Interviewer: The target is inorganic triphosphatase from Morganellaceae: MRQLEIELKLSVRPEAIKRIREKIICFRYTHFSLHKLSNIYFETVDHQLRRWDMGLRIRGCDGRYEMTIKTAGKVIGGLHQRPEYNVEINKPELNLLAFPREIWPKNTNLAHLQSQLTTLFYTDFFREKWIVTYQGSKIEIVLGQGSIYAGARKKPIMEIKLELKKGTLIELLAFAKEFVNIEGLRLANKSKAERGYSLVQHSDYIDTKYFLPHCNWHTMPIEQGLNQLLAYWQHYEECWLDNQPQAKQNLSHLLVLIQAFLVHYSHSIPHFVQASPLKK

The starting minibinder is: RRRREERRRRARDGNTPEDIARQLEEALADLQELIEEIMDNDSDISDEDFDDAMFLRFFILLLVLAR

Backbone model:
């Protein structure tokens, strides 16, 4: 199955969960019981899937298995728009031929690729779900609580996802705004694959894609600049939490750039409602 | 601080284009204030200041995308 997911991902501190549940029940909703999900994520030793910006997993739930691949898409801050392909399988064994051939780079030897795939990390978490009706849109809210495991290392999973199932992005954004006053929520733009990879290597300093380039941000397309600057913002916040050297200085420098970019952007588009930044 | 609570309370005040523009202007002013606080030579950045940064990143993204 091929669908474009449109979702906002948020990390959650444990003390915010009660307020999140209290907020959800203020809307028209359907609640679904908790399910335990187990996931195994796969990668090659030389990180071929990461180079293609792909994430591959097998998910187990109630004795049923599903193979999933997410392919390259758009991530702007915490807003994710990525193609996802799901295949129900009878055993927890990879079969890359079950995915559409067009998702793979041309001339990819799938048998060889599959022979090179090994377990990268796994997750176990409980998923709780609500479907909310908001101003004509249907929005799925997913609360995930559990852990990521990579060898002897472990990190918590504590997150919510707001996914647009029917309706408009504008309504999803307005719905998300209902949650901004809940302390302990923050935007998250890293995938579970990306978080798992960092846990395996136990160092964030290796990921050079978060080095802040010297460039003229005012000439960059708005969507591209916003995506990059907000990704750097989250990264430097994480460096600050990890007590990395110069994290405070790097964050303050970045915030100056972000403010200047947003001021420029806000003066560039009159009648902003007609020209949504997220077309298609 | 009391300013922080007021900021969070006002964050949900309407979704018209005029509301979004006003909220973004206020959020950018709040971001300026946060930048000045972070750059203070003698300031230890509190957990509350970090929460303000997380709030502003979330709120500003929503406002920019909604415009």
């Amino acid at each position: 199955m091929r669908q474009l997911e449109i979702e906002l991902k948020l990390s959650v501190r444990p003390e915010a969960i009660k307020r999140i549940r209290e907020k959800i029940i203020c809307f028209r909703y359907t609640h679904f019981s908790l399910h335990k999900l187990s996931n195994i994520y796969f990668e090659t030793v030389d990180h071929q899937l990461r180079r293609w910006d792909m994430g591959l997993r097998i998910r187990g739930c109630d004795g049923r298995y599903e193979m999933t691949i997410k392919t390259a898409g758009k991530v702007i801050g915490g807003l994710h728009q990525r193609p996802e392909y799901n295949v129900e399988i009878n055993k927890p064994e990879l079969n890359l031929l079950a995915f559409p051939r067009e998702i793979w780079p041309k001339n990819t030897n799938l048998a060889h690729l599959q022979s090179q795939l090994t377990t990268l990390f796994y997750t176990d978490f409980f998923r709780e779900k609500w479907i909310v009706t908001y101003q004509g849109s249907k929005i799925e809210i997913v609360l995930g609580q559990g852990s990521i495991y990579a060898g002897a290392r472990k990190k918590p999973i504590m997150e919510i996802k707001l996914e647009l199932k029917k309706g408009t992005l504008i309504e999803l954004l307005a719905f998300a705004k209902e949650f901004v006053n809940i302390e302990g929520l923050r935007l998250a733009n890293k995938s579970k694959a990306e978080r798992g990879y960092s846990l395996v290597q136990h160092s964030d300093y290796i990921d050079t894609k978060y080095f802040l380039p010297h460039c003229n941000w005012h000439t960059m397309p708005i969507e591209q600049g916003l995506n990059q600057l907000l990704a750097y913002w989250q990264h430097y916040e994480e460096c600050w939490l990890d007590n990395q050297p110069q994290a405070k200085q790097n964050l303050s420098h970045l915030l100056v750039l972000i403010q200047a970019f947003l001021v420029h952007y806000s003066h560039s588009i009159p009648h902003f409602v007609q020209a949504s930044p997220l077309k298609k | 601080r009391r300013r922080r609570e007021e900021r969070r309370r006002r964050a949900r005040d309407g979704n018209t284009p005029e509301d979004i523009a006003r909220q973004l202007e206020e959020a950018l002013a709040d971001l300026q204030e946060l930048i000045e606080e972070i750059m203070d030579n003698d300031s230890d950045i509190s957990d509350e200041d970090f929460d303000d940064a997380m709030f502003l990143r979330f709120f500003i993204l929503l406002l920019v995308l909604a415009r």

Designer: Every structure and binding outcome here is predicted, not measured.

Interviewer: The binder's Asp51, in helix 3, forms a salt bridge with target Arg13 and lies near Glu183. Would glutamate in place of Asp51 be expected to raise or lower binding?

Designer: Raise it, most likely. The contacts don't explain why: Glu51 lacks the salt bridge in this model and remains near the like-charged Glu183. This design becomes the template, the best so far, on which further mutations are made.

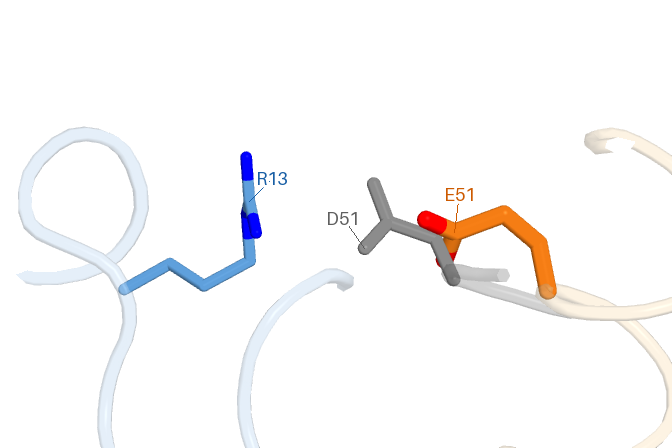
Glutamate in place of Asp51 beside target Arg13, with the old side chain gray, the new one orange and the target blue. The close-ups each come from a single predicted structure, whose polar contacts are dashed; the description keeps to bonds found in a majority of the models.

Interviewer: The binder's loop residue Ile45 rests against target Trp240, Leu251 and Ser252. True or false: tryptophan in place of Ile45 changes predicted binding very little.

Designer: False; predicted binding deteriorates. Tryptophan trades those partners for target Leu255, suggesting that its broad ring cannot settle where isoleucine fits. Ile45 stays.

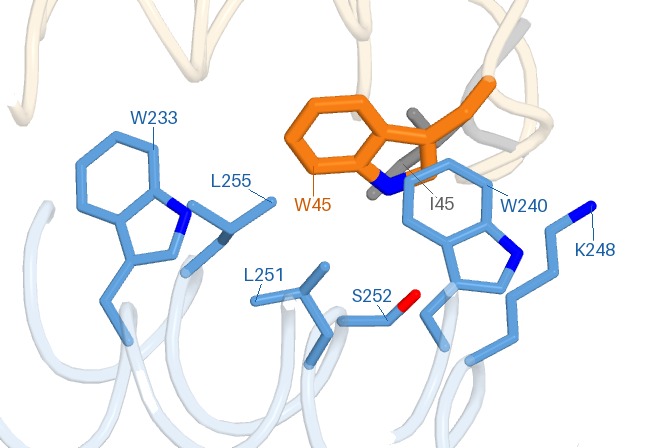
Tryptophan in place of Ile45, with target Trp240, Leu251, Ser252 and Leu255.

Interviewer: Ala66, in the binder's helix 3, only grazes target Ile170 and Leu173. With leucine in place of Ala66, how does the design compare with the template?

Designer: It is predicted to bind comparably. Leucine makes fuller contact with both residues, but extra hydrophobic contact here apparently adds little. The template is unchanged.

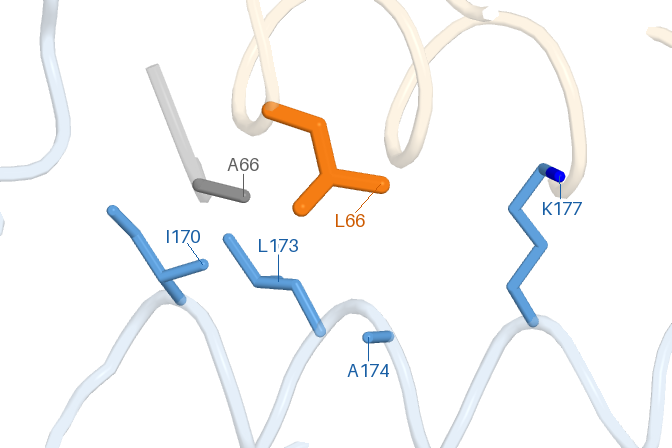
Leucine in place of Ala66, with target Ile170 and Leu173.

Interviewer: In the binder's helix 2, Leu28 brushes target Leu262 and Ile269, while Ile35 meets Leu255 and Gln259. Do isoleucine in place of Leu28 and threonine in place of Ile35 bring a gain in computed affinity?

Designer: No, they reduce predicted affinity and are dropped. Ile28 lies against target Leu262, and Thr35 against Val256. The smaller, more polar threonine may cover this hydrophobic surface less well, though neither mutation is tested alone.

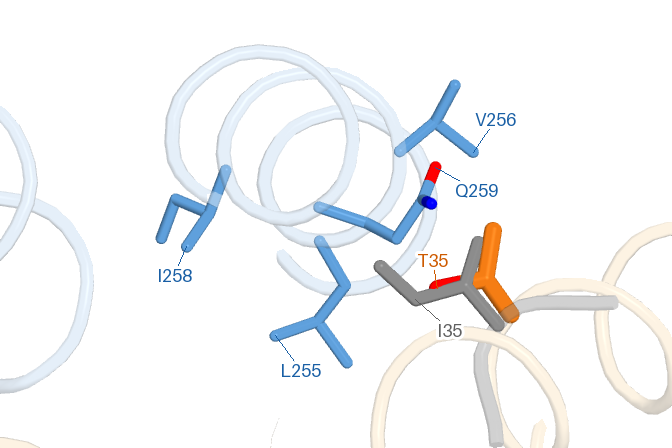
Threonine in place of Ile35, with target Leu255, Val256 and Gln259.

Interviewer: The binder's terminal Arg67 pairs with target Glu223, hydrogen-bonds to the Phe272 backbone and lies along Phe272 and Val273. Describe how the design is expected to bind with leucine in place of Arg67.

Designer: More weakly than the template, by prediction. Leucine exchanges all those contacts for target Ile269, perhaps because it is too short to follow arginine's path. Arg67 remains.

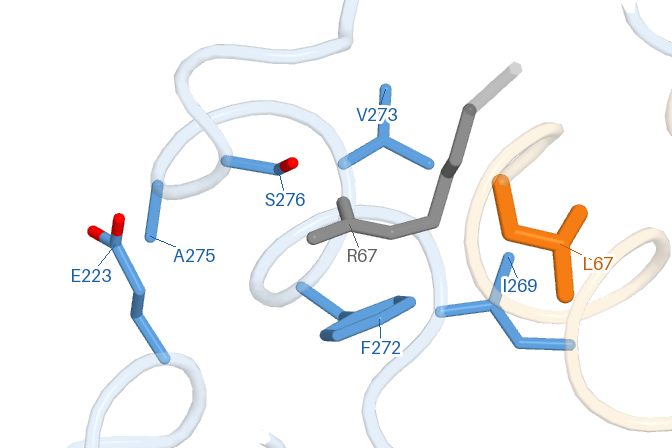
Leucine in place of Arg67, with target Glu223, Ile269, Phe272 and Val273.

Interviewer: Phe50, in the binder's helix 3, touches target Glu237, Trp240, Leu241 and Leu251. Would leucine in place of both Phe50 and Arg67 be expected to raise or lower binding?

Designer: Lower it, most likely, so neither is kept. Leu50 loses target Leu251 while holding the other partners, and Leu67 finds no lasting contact. Leucine at 67 is already unfavorable alone, so the part played by Leu50 is unclear.

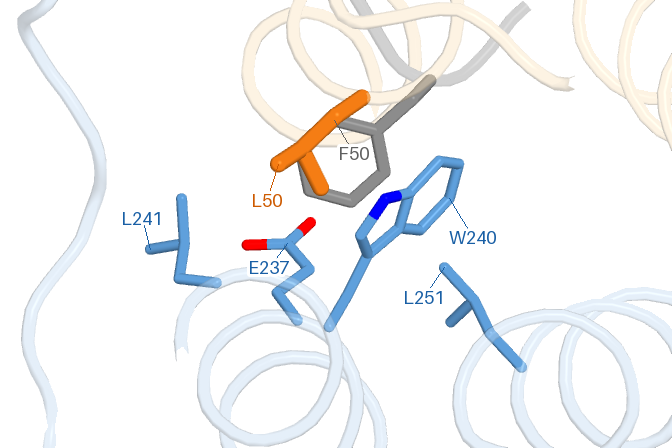
Leucine in place of Phe50, with target Glu237, Trp240, Leu241 and Leu251.

Interviewer: The binder's loop residue Gly14 makes a backbone hydrogen bond to target Lys177, and its Ala21, in helix 2, meets target Val273 and Gln274. True or false: lysine in place of Gly14 with valine in place of Ala21 changes modelled binding very little.

Designer: False; predicted binding deteriorates sharply, and both are discarded. The binder cannot be placed reliably, so there are no new contacts to interpret. The loop may need glycine's flexibility, or valine may crowd the target; either or both could be responsible.

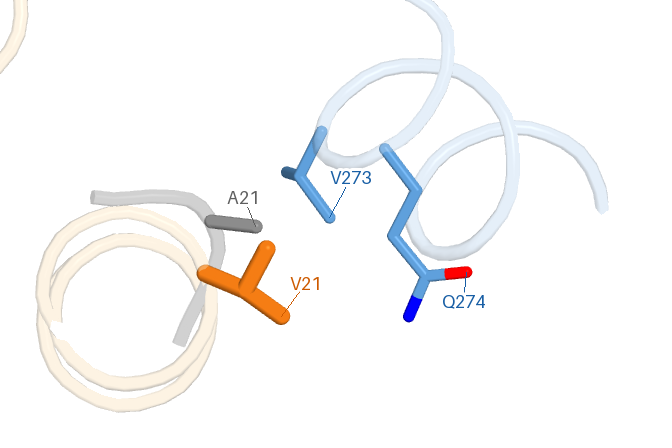
Valine in place of Ala21, laid onto the template's pose, with target Val273 and Gln274.

Interviewer: The binder's Gln32, in helix 2, contacts target Leu262, and its Met54, in helix 3, contacts target Glu237. With glutamate in place of both Gln32 and Met54, how does predicted binding compare?

Designer: It is expected to be comparable, and the template stands. Glu32 only skims target Gln259. Glu54 forms a salt bridge with target Arg186 but sits near Glu237, so attraction and repulsion may cancel.

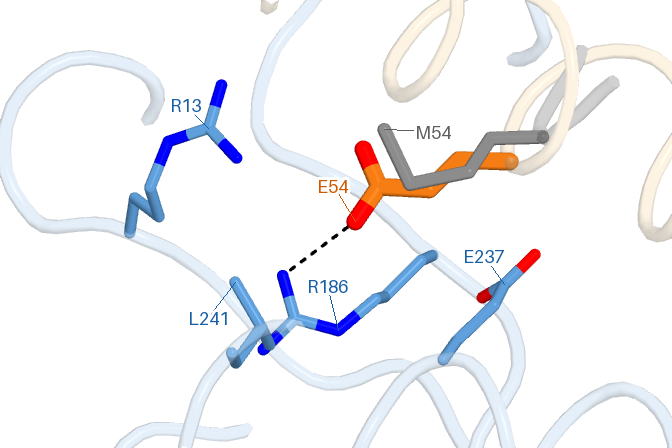
Glutamate in place of Met54, with target Arg186 and Glu237.

Interviewer: Phe58, in the binder's helix 3, nestles among target Leu10, Val180, Leu185, Arg186 and Leu187. Is tyrosine in place of Phe58 predicted to be a gain-of-affinity mutation?

Designer: No, it greatly reduces predicted affinity. Tyrosine keeps Leu10, Val180 and Leu187 and hydrogen-bonds to the backbone of target Ala176. That bond probably cannot repay the cost of fitting a polar hydroxyl into a snug hydrophobic pocket. Phe58 stays.

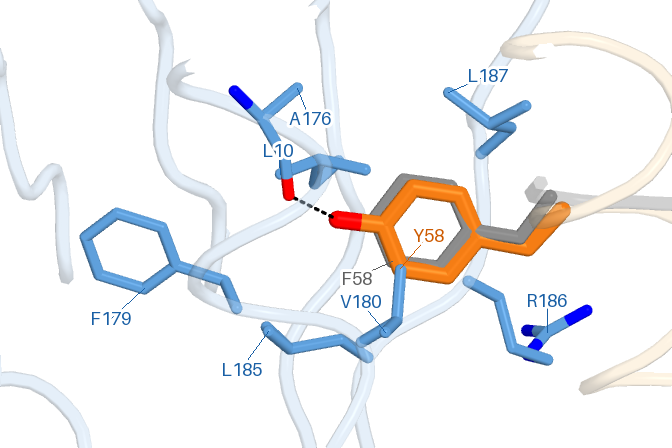
Tyrosine in place of Phe58, with target Leu10, Ala176, Val180 and Leu187.

Interviewer: The binder's Ala53 touches target Trp233, one helical turn from where Phe50 meets the target's Trp240 patch. Describe the expected binding with valine in place of Phe50 and isoleucine in place of Ala53.

Designer: The design is predicted to bind about as the template does, and is not adopted. Val50 retains only Trp240, while Ile53 reaches target Leu255 as well as Trp233. A loss at one position may offset a gain at the other.

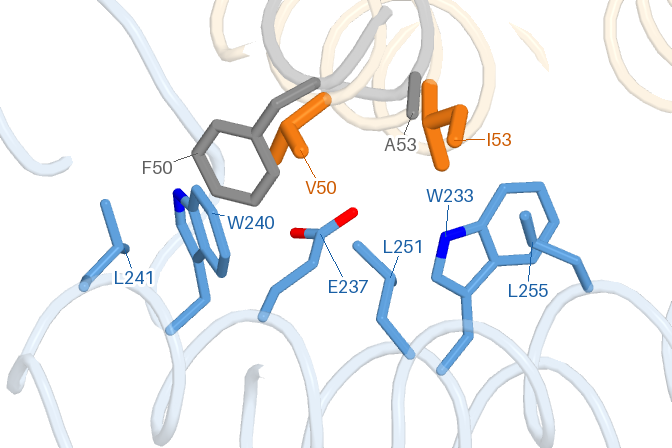
Valine in place of Phe50 and isoleucine in place of Ala53, with target Trp233, Trp240 and Leu255.

Interviewer: Glu25, in the binder's helix 2, leans on target Val273, as Arg67 does. Would isoleucine in place of Glu25 with methionine in place of Arg67 be predicted to raise or lower binding?

Designer: Neither; predicted binding is about the same, so the template stands. Ile25 has no consistent partner. Met67 loses arginine's polar bonds but keeps Val273, hinting that a long, flexible chain can serve without a charge, although Ile25 could be compensating.

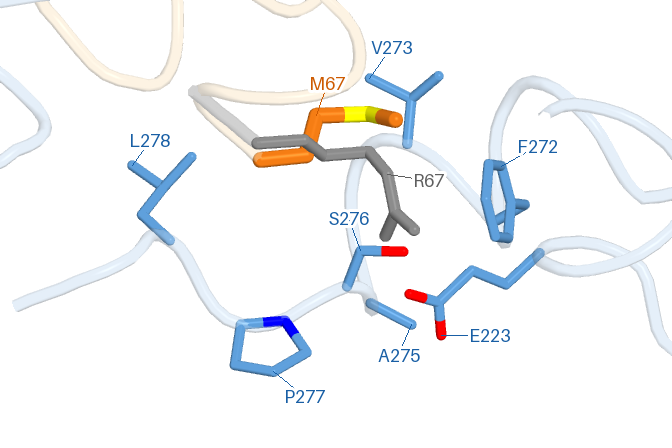
Methionine in place of Arg67, with target Glu223, Phe272 and Val273.

Interviewer: True or false: histidine in place of Arg67, the binder's link to target Glu223, Phe272 and Val273, changes predicted binding very little.

Designer: False; modelled binding deteriorates, and arginine is retained. Histidine makes no stable contact. Like leucine, and unlike methionine, it misses Val273, which supports the idea that reach matters here.

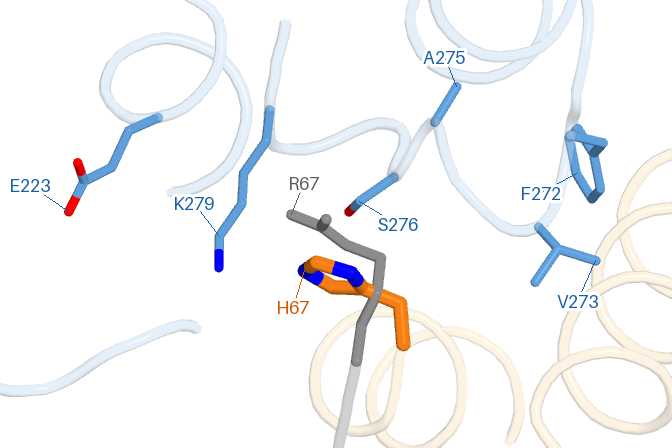
Histidine in place of Arg67, with target Glu223, Phe272 and Val273.

Interviewer: The binder's Ala53 has just a methyl group against target Trp233. With leucine in place of Ala53, how does the design compare?

Designer: It is predicted to bind better, and becomes the template. Leu53 spans target Trp233 and Leu255, probably filling hydrophobic space that alanine leaves empty. Isoleucine reaches the same residues in the earlier design, where the accompanying loss of Phe50 may mask a benefit.

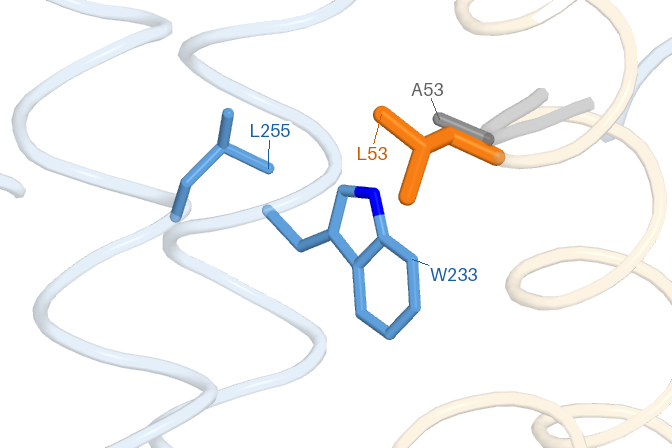
Leucine in place of Ala53, with target Trp233 and Leu255.

Interviewer: Back to the binder's Phe58, in the target pocket around Leu10, Val180 and Leu187. Is valine in place of Phe58 expected to be a gain-of-affinity mutation?

Designer: No, predicted affinity falls steeply. Valine loses the pocket contacts and touches target Lys177, while the binder shifts and its Arg8 lets go of target Asn181. With tyrosine also disfavored, the pocket seems to need a large, wholly nonpolar side chain. Phe58 is kept.

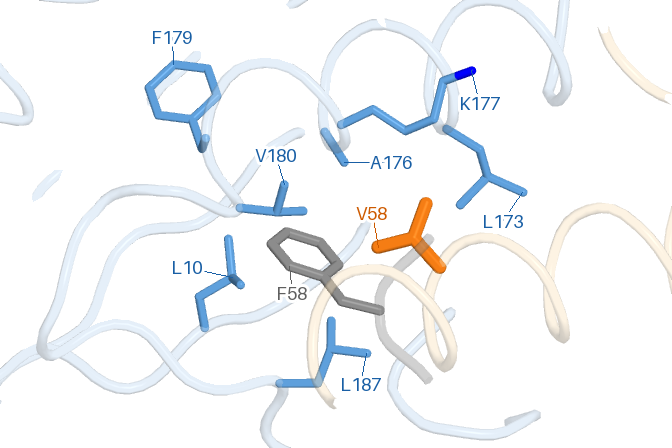
Valine in place of Phe58, with target Leu10, Lys177, Val180 and Leu187.

Interviewer: The binder's loop residue Ser43 has no regular partner, and its Leu61, in helix 3, meets target Gly77 and Leu187. Describe the predicted binding with glycine in place of Ser43 and threonine in place of Leu61.

Designer: It is computed to be tighter, and both mutations enter the template. Thr61 keeps leucine's partners. Backbone hydrogen bonds appear from Gly43 to target Ser252 and from the binder's Ile45 to target Lys248. Glycine may let the loop settle closer, but the credit cannot be assigned to either mutation alone.

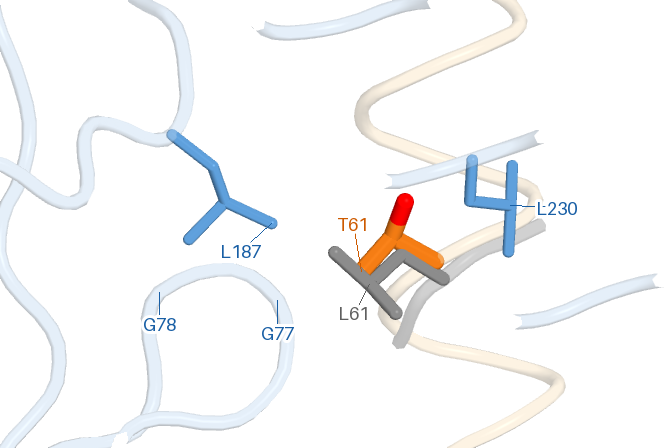
Threonine in place of Leu61, with target Gly77 and Leu187.

Interviewer: Leu65, in the binder's helix 3, sits against target Leu79 and Leu173. Would phenylalanine in place of Leu65 be expected to raise or lower binding?

Designer: Neither, most likely, so Leu65 stays. The ring adds target Ile76 and Gly77, while the binder's Thr61 loses Gly77. The extra bulk may largely redistribute contact between neighbors.

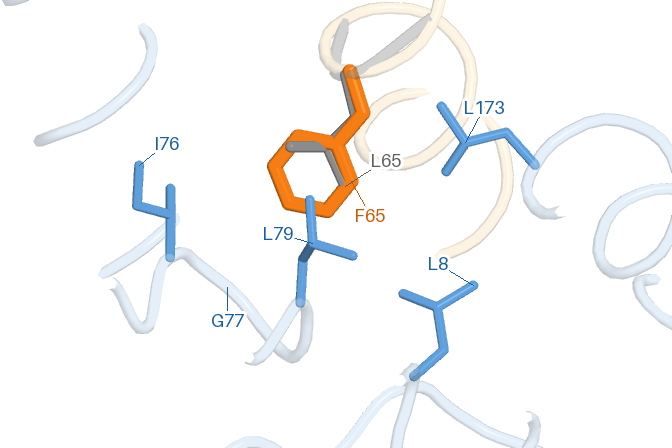
Phenylalanine in place of Leu65, with target Ile76, Gly77, Leu79 and Leu173.

Interviewer: The binder's Ile45 now touches target Trp240, Leu251, Ser252 and Leu255, with its backbone bonded to Lys248. True or false: glutamate in place of Ile45 changes computed binding very little.

Designer: False; predicted binding deteriorates greatly, and isoleucine is retained. Glutamate forms a salt bridge with Lys248 but abandons the hydrophobic patch, and the binder's distant Ala21 loses target Val273 and Gln274. Together with the tryptophan result, this suggests a site suited to a medium-sized nonpolar side chain.

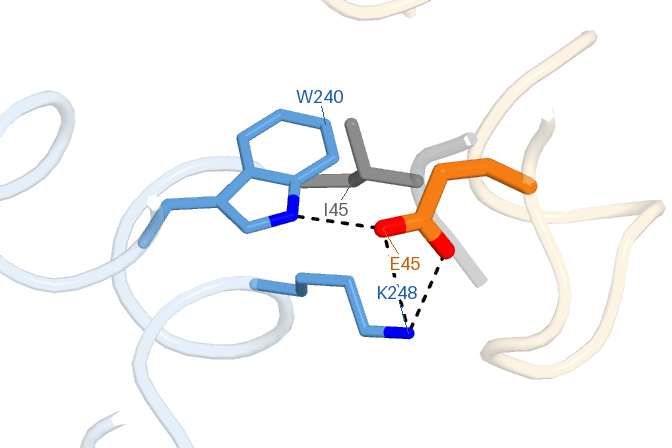
Glutamate in place of Ile45, with the old binder laid onto the new pose, beside target Trp240 and Lys248.

Interviewer: Which design comes out best overall?

Designer: The one with glycine in place of Ser43, glutamate in place of Asp51, leucine in place of Ala53 and threonine in place of Leu61. It is predicted to bind far better than the start, with a confidently modelled interface.

Its sequence is: RRRREERRRRARDGNTPEDIARQLEEALADLQELIEEIMDNDGDISDEDFEDLMFLRFFITLLVLAR

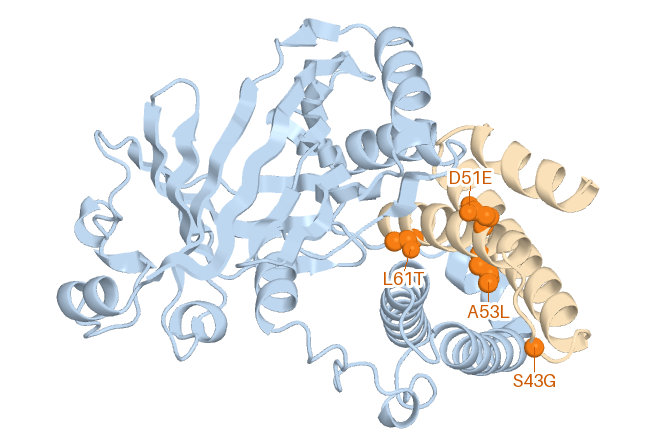
The whole final complex, with the target pale blue, the binder pale orange and the side chains that differ from the start as orange spheres.

Interviewer: What does this target want from a binder?

Designer: The predictions favor well-fitted hydrophobic side chains: above all, phenylalanine at binder position 58, in the target pocket of Leu10, Val180 and Leu187, and isoleucine at 45, against target Trp240 and Leu251. They also favor leucine at 53, across target Trp233 and Leu255, and a long side chain such as arginine at 67. Phe50 and Ile35 appear to support the interface, though neither is varied alone. Glutamate at 51 is preferred for unclear reasons, and Gly43 and Thr61 are favored as a pair.

They disfavor shrinking position 58 or adding a hydroxyl there, a bulky ring or negative charge at 45, leucine or histidine at 67, and Lys14 combined with Val21. Extra bulk at 65 or 66 brings no expected gain. At the hydrophobic anchors, the predictions favor preserving the fit over trading it for a new hydrogen bond or salt bridge.